# Side-chain substitutions in a minibinder against histidine-containing phosphotransfer protein 1

The binder covered a largely helical surface of histidine-containing phosphotransfer protein 1 from flowering plants (Mesangiospermae), where a stretch of aliphatic and aromatic side chains lay among polar and charged ones. Every structure and binding outcome described here came from computation, and none was measured experimentally.

Target sequence: MDLVQKQKSLQDYTKSLFLEGILDSQFLQLQQLQDESNPDFVSQVVTLFFQDSDRILNDLSLSLDQQVVDFKKVDPHVHQLKGSSSSIGAQRVKNACVVFRSFCEQQNVEACHRCLQQVKQEYYLVKNRLETLFKLEQQIVASGGMIPAVELGF

Starting minibinder, 72 residues: SLQKLLKEPEGLKDDIIEFYKNGQADPFLIRFFELLVEKIYASGNKEGIIIANKFIQEVEDEEKKYLERLAQ

The two are predicted to dock like this:
Amino acid sequence: MDLVQKQKSLQDYTKSLFLEGILDSQFLQLQQLQDESNPDFVSQVVTLFFQDSDRILNDLSLSLDQQVVDFKKVDPHVHQLKGSSSSIGAQRVKNACVVFRSFCEQQNVEACHRCLQQVKQEYYLVKNRLETLFKLEQQIVASGGMIPAVELGF
Amino acid sequence: SLQKLLKEPEGLKDDIIEFYKNGQADPFLIRFFELLVEKIYASGNKEGIIIANKFIQEVEDEEKKYLERLAQ
């Protein structure tokens, strides 16, 4: 695949992530902050998100596995994950966190278990997609190409 | 523009302060904010740097209140 075809594939792949609701416009704003002075900015922030999310999901699993669930410990973790997913434009993770917080408020343990599984599914989906995105970008850069701007045809 | 450079750092500053006021600290938001501040410093925009320093001061002031509450 030549450089121009790789660049087109990256643009199409990125566009599909927005169309499927995996990413929202906050991710575009994150991309617009990346420039020559910090060419790894987006990947740096996304790596922070992965590290933070992995920690939070582990803590949530432990908290929900207690015989008596303490929602004063659970809700702050979900709130943090909602905030970080919003900051990078991980729309489906953010939305799953909103639902999770509503069941924390209701103290519905069974629903919170289901919500944790949904949040994990959405998190690993966006993690896989962003890792693929960065691999495609690395291939373009390794070929001496530039990463094209993403155009959304809304 | 200066407003575009400061929009995201200001939003993160407000979010970090909100967490502190609710008795929480959010390590992701703090580290993300730090990355944005470093970007402003690297830009060399003197007005942006002055305002970024004010944002840092606001975060540090609220962190101090949070830590004082934890020590009680």
């Amino acid at each position: 695949m030549d450089l121009v075809q790789k660049q087109k594939s990256l643009q199409d792949y990125t566009k599909s992530l927005f169309l499927e609701g995996i990413l929202d416009s906050q991710f575009l704003q994150l991309q617009q902050l990346q420039d020559e002075s910090n060419p790894d900015f987006v990947s740096q922030v996304v790596t922070l998100f992965f590290q933070d999310s992995d920690r939070i999901l582990n803590d949530l699993s432990l908290s929900l596995d207690q015989q008596v669930v303490d929602f004063k410990k659970v809700d702050p973790h979900v709130h943090q994950l909602k905030g970080s997913s919003s900051s990078i434009g991980a729309q489906r993770v953010k939305n799953a966190c909103v639902v999770f917080r509503s069941f924390c408020e209701q103290q519905n343990v069974e629903a919170c278990h289901r919500c944790l599984q949904q949040v994990k599914q959405e998190y690993y989906l966006v993690k896989n997609r962003l890792e693929t995105l960065f691999k495609l970008e690395q291939q373009i850069v390794a070929s001496g190409g530039m990463i094209p701007a993403v155009e959304l045809g809304f | 523009s200066l407003q575009k450079l400061l929009k995201e750092p200001e939003g993160l500053k407000d979010d970090i302060i909100e967490f502190y006021k609710n008795g929480q600290a959010d390590p992701f938001l703090i580290r993300f904010f730090e990355l944005l501040v470093e970007k402003i410093y690297a830009s060399g925009n003197k007005e942006g740097i002055i305002i970024a320093n004010k944002f840092i001061q606001e975060v540090e002031d609220e962190e101090k209140k949070y830590l004082e509450r934890l020590a009680q």

The binder met this surface with its first two helices and the loop between them. Each design was made from, and compared with, the baseline, meaning the best design up to that point. Target residues are always identified as such below; all others belong to the binder.

## 1. Methionine in place of Arg31

Judged against the baseline, methionine in place of Arg31 conferred greatly diminished predicted binding. The arginine, in helix 2, had rested against target Leu48. The methionine could not be placed reliably, so its contacts offered no explanation, and the starting design was kept.

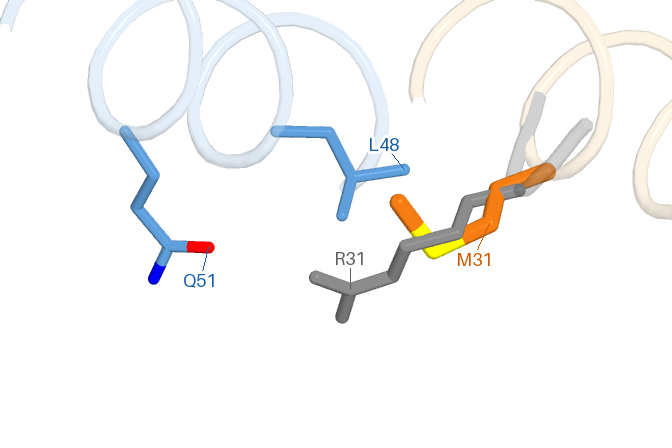
Methionine (orange) in place of Arg31 (gray), with target Leu48 and Gln51 (blue). These views use one predicted model apiece and draw its polar contacts as dashes; a bond that most other predictions lack is treated as absent in the text.

## 2. Valine in place of Phe32

With valine in place of Phe32, predicted affinity came out far behind the baseline. From helix 2, the ring had spanned target Leu30, Val45 and Ser87, of which valine reached only Val45. Hydrogen bonds from Glu8 and the Ala25 backbone also disappeared, suggesting that the larger side chain helped seat the whole binder. Phe32 was retained.

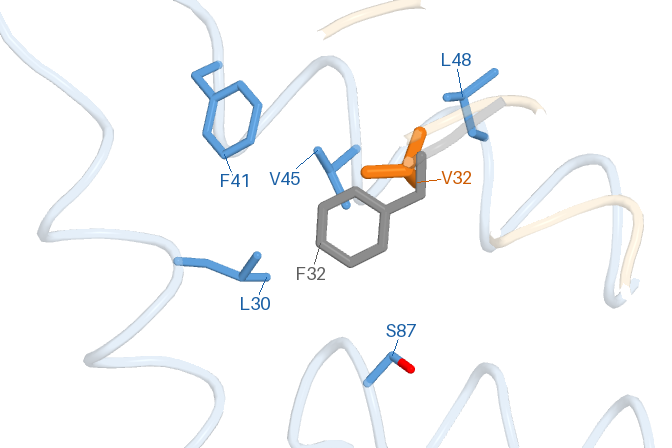
Valine in place of Phe32, with target Leu30, Val45 and Ser87.

## 3. Glutamate in place of Leu35

The variant with glutamate in place of Leu35 showed sharply reduced modelled binding. This helix 2 leucine had packed against target Leu48, whereas glutamate only grazed target Phe41, Gln44 and Leu48. A carboxylate is costly to remove from water, and this largely nonpolar patch probably offered little compensation. Leucine stayed.

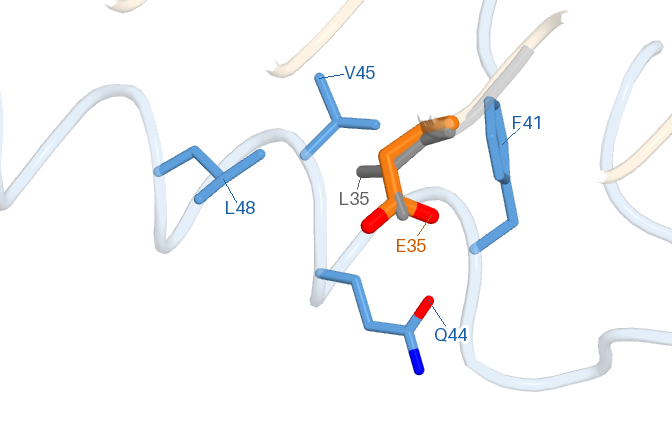
Glutamate in place of Leu35, with target Phe41, Gln44 and Leu48.

## 4. Tryptophan in place of Phe28

Put simply, tryptophan in place of Phe28 was predicted to make the binder stick far less tightly. The helix 2 phenylalanine had sat among target Val45, Leu48, Phe49, Asp52, Ser84 and Ser87. Tryptophan reached target Ile88 but lost target Val45 and Phe49, as though the larger indole fitted the pocket poorly. It was not adopted.

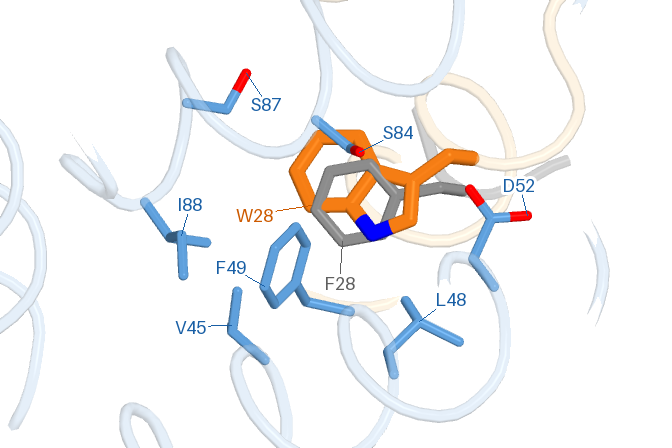
Tryptophan in place of Phe28, with target Val45, Phe49, Ile88 and their neighbours.

## 5. Serine in place of Glu8

The variant with serine in place of Glu8 was predicted to bind about as well as the baseline, which was kept. This helix 1 position lost its hydrogen bond to target Gln26 and merely brushed target Leu33. Either that bond contributed little, or gains elsewhere, including a hydrogen bond from Gln24 to target His79, offset its loss.

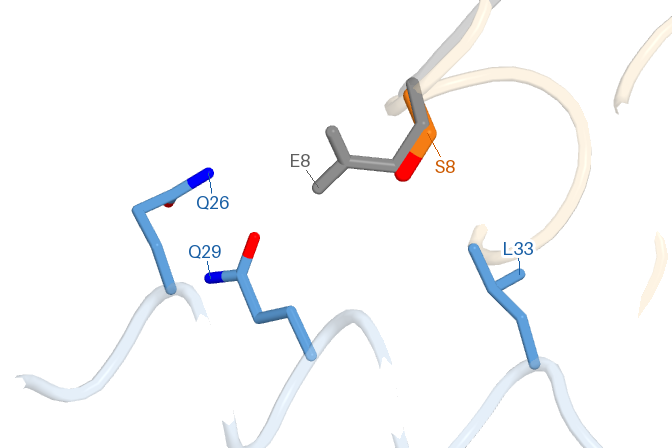
Serine in place of Glu8, with target Gln26, Gln29 and Leu33.

## 6. Glutamate in place of Asn22

Relative to the baseline, glutamate in place of Asn22 conferred improved computed binding. The asparagine, in helix 1, had made no persistent contact. Glutamate formed a hydrogen bond to target His79, as did nearby Gln24, although Phe28 lost contact with target Ser87. The longer side chain plausibly brought an acceptor within reach of the imidazole. This design became the baseline.

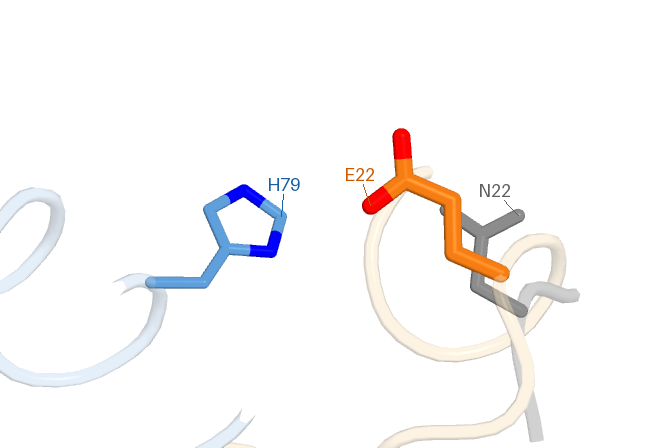
Glutamate in place of Asn22, with target His79.

## 7. Histidines in place of Lys7 and Glu8

With histidines in place of both Lys7 and Glu8, expected affinity came out even with the baseline. Position 7 remained at the fringe of target Gln29. His8 gave up the hydrogen bond to target Gln26, kept contact with target Leu33 and added packing against target Gln29, perhaps a balanced exchange. Neither substitution was carried forward.

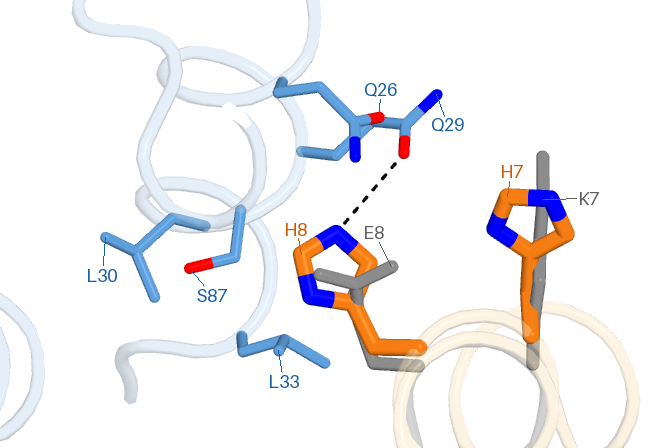
Histidines in place of Lys7 and Glu8, with target Gln26, Gln29 and Leu33.

## 8. Leucine in place of Phe32

The variant with leucine in place of Phe32 showed reduced predicted binding. Like valine, leucine held on to target Val45 but missed target Leu30 and Ser87. Hydrophobic character alone therefore seemed insufficient at a site that the aromatic ring could span. Phenylalanine remained.

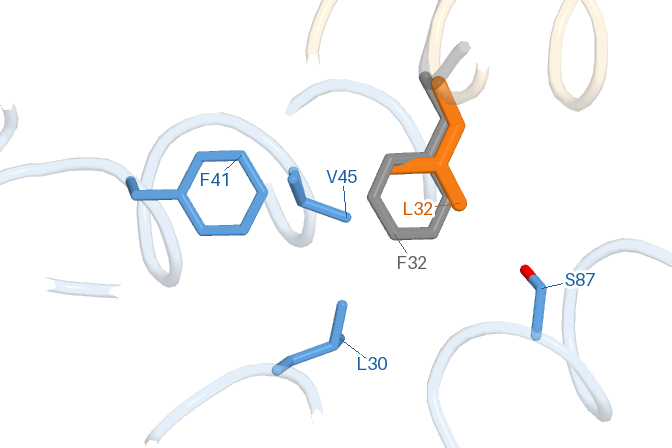
Leucine in place of Phe32, with target Leu30, Val45 and Ser87.

## 9. Phenylalanine in place of Leu35

Phenylalanine in place of Leu35 made the modelled binder hold much less tightly. In this baseline, leucine had only skimmed target Phe41, Val45 and Leu48, and the ring packed against the first two. The added contact did not explain the decline, though a rigid, bulky group may have been hard to accommodate. The baseline stood.

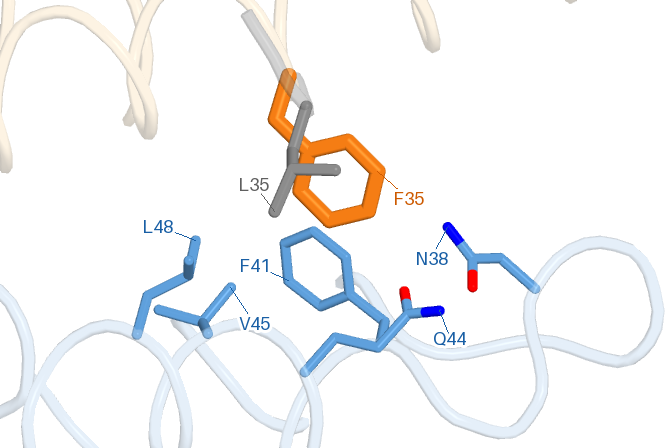
Phenylalanine in place of Leu35, with target Phe41, Val45 and Leu48.

## 10. Leucine in place of Lys39

The variant with leucine in place of Lys39 was predicted to bind worse. The helix 2 lysine had formed a salt bridge with target Asp35 and a hydrogen bond to the backbone of target Leu33. Leucine preserved packing against target Leu33 and Phe41 and added target Asn38, but apparently could not make up for the lost polar interactions. Lysine was kept.

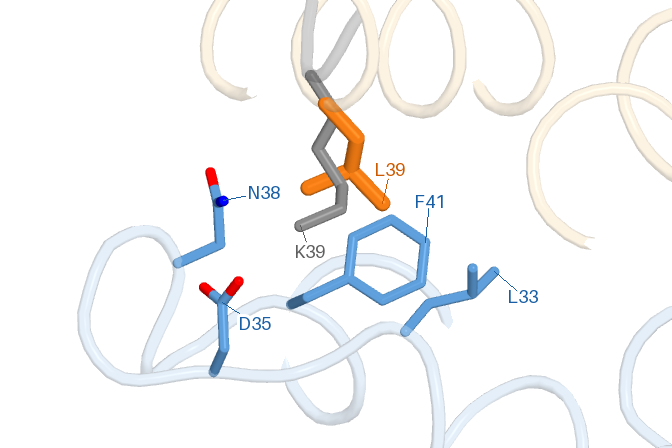
Leucine in place of Lys39, with target Leu33, Asp35, Asn38 and Phe41.

## 11. Phenylalanine in place of Glu8

Judged against the baseline, phenylalanine in place of Glu8 conferred improved predicted binding. Glutamate had offered a hydrogen bond to target Gln26 and packing against target Leu33. The ring instead lay across target Gln26, Gln29, Leu30 and Leu33. Since serine and histidine had brought no gain, broader nonpolar coverage was the likely advantage. Phe8 joined Glu22 in the baseline.

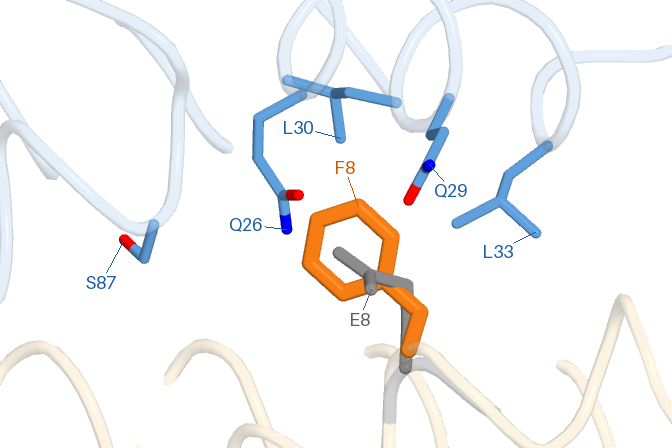
Phenylalanine in place of Glu8, with target Gln26, Gln29, Leu30 and Leu33.

## 12. Asparagine in place of Asp26

With asparagine in place of Asp26, computed affinity came out ahead of the baseline. The loop aspartate had sat near another negative charge, target Asp52. Asparagine, similar in size but neutral, rested against target Gln80 and hydrogen-bonded to its backbone. Relief of repulsion and the new bond may both have helped, and Asn26 was carried forward.

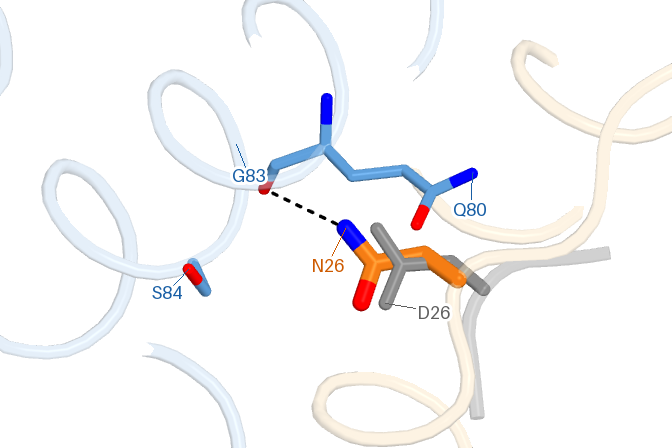
Asparagine in place of Asp26, with target Gln80, Gly83 and Ser84.

## 13. Isoleucine in place of Phe19

The variant with isoleucine in place of Phe19 showed essentially unchanged predicted binding. The helix 1 ring had covered target His79, Gln80 and Gly83, while isoleucine scarcely reached the histidine. The contacts did not explain why this loss was tolerated. Phe19 stayed in the baseline.

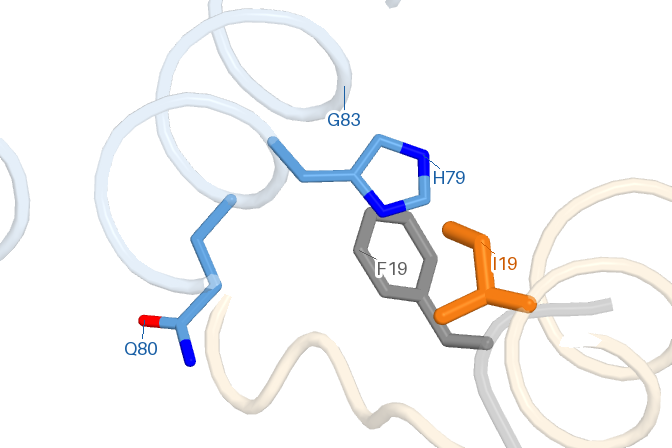
Isoleucine in place of Phe19, with target His79, Gln80 and Gly83.

## 14. Lysine in place of Gln24 and aspartate in place of Asn26

Together, lysine in place of Gln24 and aspartate in place of Asn26 were predicted to make the binder stick far less tightly. In the loop, Lys24 still touched target Pro76 but lost the hydrogen bond to target His79. Asp26 gave up the bond to target Gln80 and restored the like charge near target Asp52. Farther away, Phe8 lost much of its packing. Design 12 suggested that aspartate bore part of the cost, but the effect of lysine was not isolated. Both were discarded.

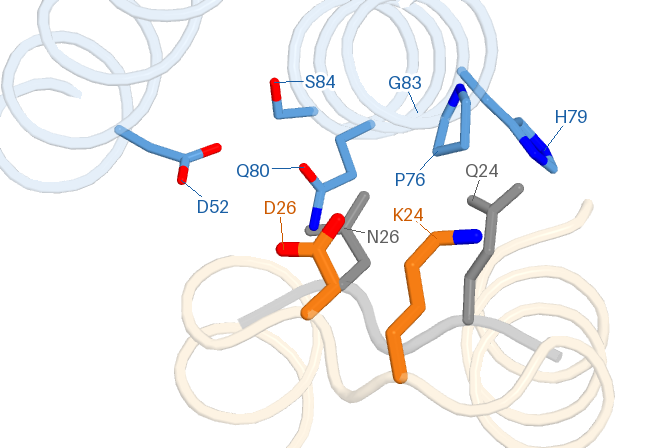
Lysine in place of Gln24 and aspartate in place of Asn26, with target Asp52, Pro76, His79 and Gln80.

## 15. Methionine in place of Arg31

Made on the current baseline, the variant with methionine in place of Arg31 was predicted to bind about as well. Arginine had only marginal contact with target Leu48 here, and methionine packed against it. The contrast with design 1 suggested that the intervening substitutions had made the interface less dependent on this position. Arg31 was retained.

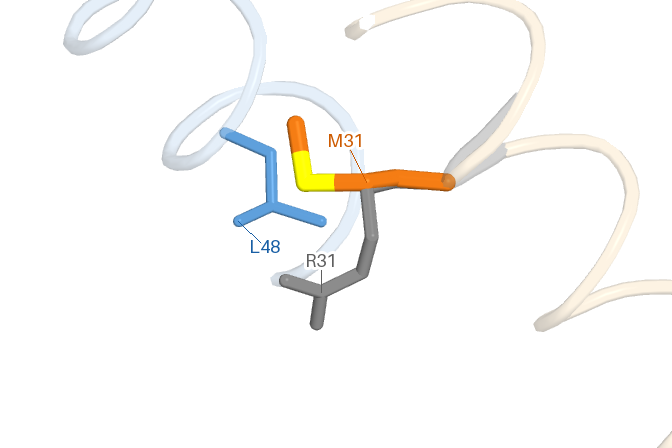
Methionine in place of Arg31, with target Leu48.

## 16. Methionine in place of Leu35

Compared with the baseline, methionine in place of Leu35 conferred no appreciable change in modelled binding. It kept leucine's contacts with target Phe41 and Gln44 and added target Val45. A flexible, uncharged chain seemed to fit where glutamate and phenylalanine had not, but the baseline remained as it was.

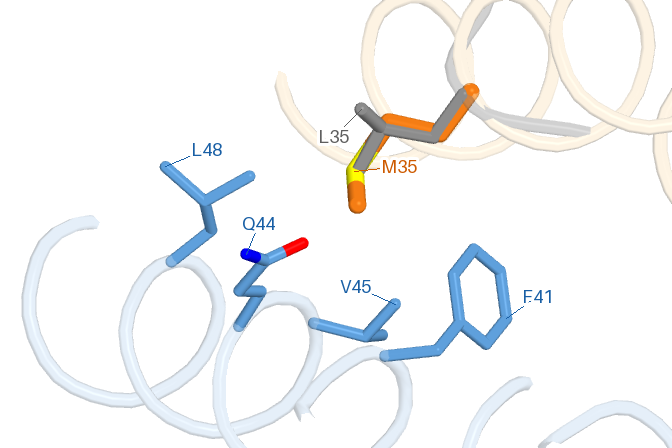
Methionine in place of Leu35, with target Phe41, Gln44 and Val45.

## 17. Alanine in place of Pro9 and isoleucine in place of Leu12

With alanine in place of Pro9 and isoleucine in place of Leu12, predicted affinity came out ahead. Before and after, position 9 made no lasting contact and position 12 only brushed target Ser87. Elsewhere, Leu5 gained packing against target Leu33, while Phe32 lost contact with target Phe41. Replacing proline, which lacks a backbone hydrogen-bond donor, may have steadied helix 1, but neither substitution was tested alone. Both entered the baseline.

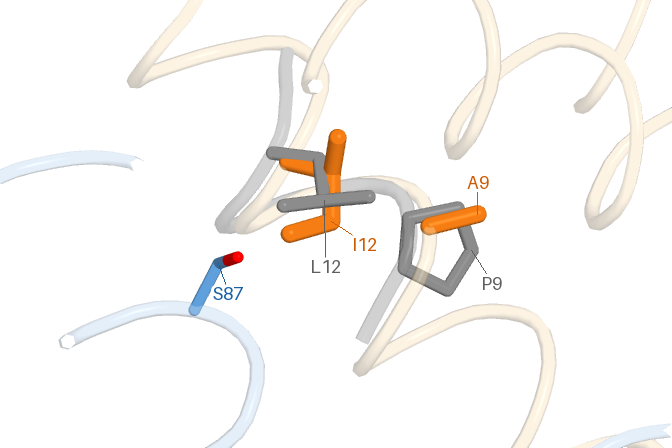
Alanine in place of Pro9 and isoleucine in place of Leu12, with target Ser87.

## 18. Histidine in place of Asn26

The variant with histidine in place of Asn26 showed about the same computed binding. Histidine preserved the hydrogen bond to the backbone of target Gln80, packed against target Gln80 and Ser84, and hydrogen-bonded to the serine. Perhaps an uncharged donor already supplied most of what this site rewarded. Asn26 was kept.

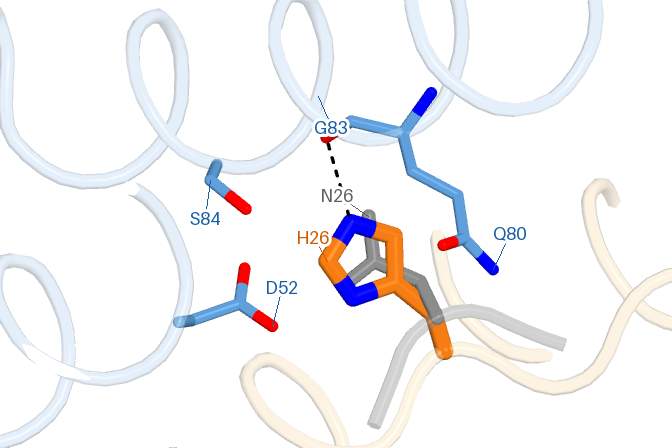
Histidine in place of Asn26, with target Asp52, Gln80 and Ser84.

## The resulting design and the preferences of the target

Design 17 was the best overall and was predicted to bind far better than the start, with a confidently modelled interface. It carried Phe8, Ala9, Ile12, Glu22 and Asn26.

Final sequence: SLQKLLKFAEGIKDDIIEFYKEGQANPFLIRFFELLVEKIYASGNKEGIIIANKFIQEVEDEEKKYLERLAQ

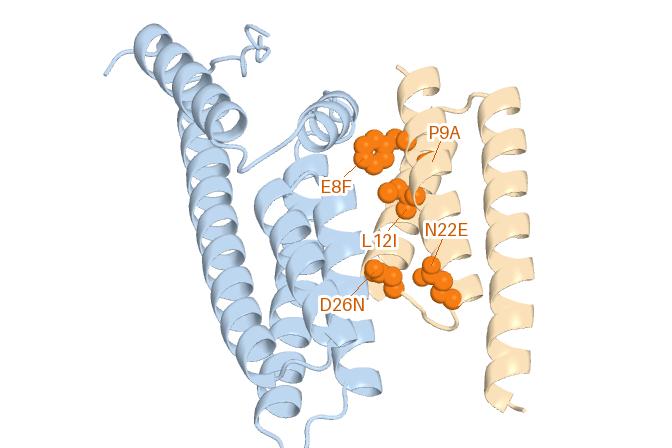
The final complex, with the target pale blue, the binder pale orange and side chains that differ from the start as orange spheres.

On helix 2, the predictions favored phenylalanine at positions 28 and 32, set against the nonpolar surface around target Val45. Position 35 suited leucine or methionine, and position 39 a lysine able to pair with target Asp35. On helix 1, they favored phenylalanine at position 8 over target Leu30 and Leu33, glutamate at 22 beside target His79, and Ala9 with Ile12 as a pair. In the loop, they favored a neutral hydrogen-bond donor at 26 facing the backbone of target Gln80, with Gln24 retained near target His79. Position 19 tolerated isoleucine, while position 31 tolerated methionine only in the later background.

The predictions argued against a larger ring at 28, smaller aliphatic side chains at 32, a carboxylate or aromatic ring at 35, loss of the lysine's polar tip at 39, and a negative charge at 26 near target Asp52. Across the series, shape and charge appeared to be better guides to predicted binding than added contact alone.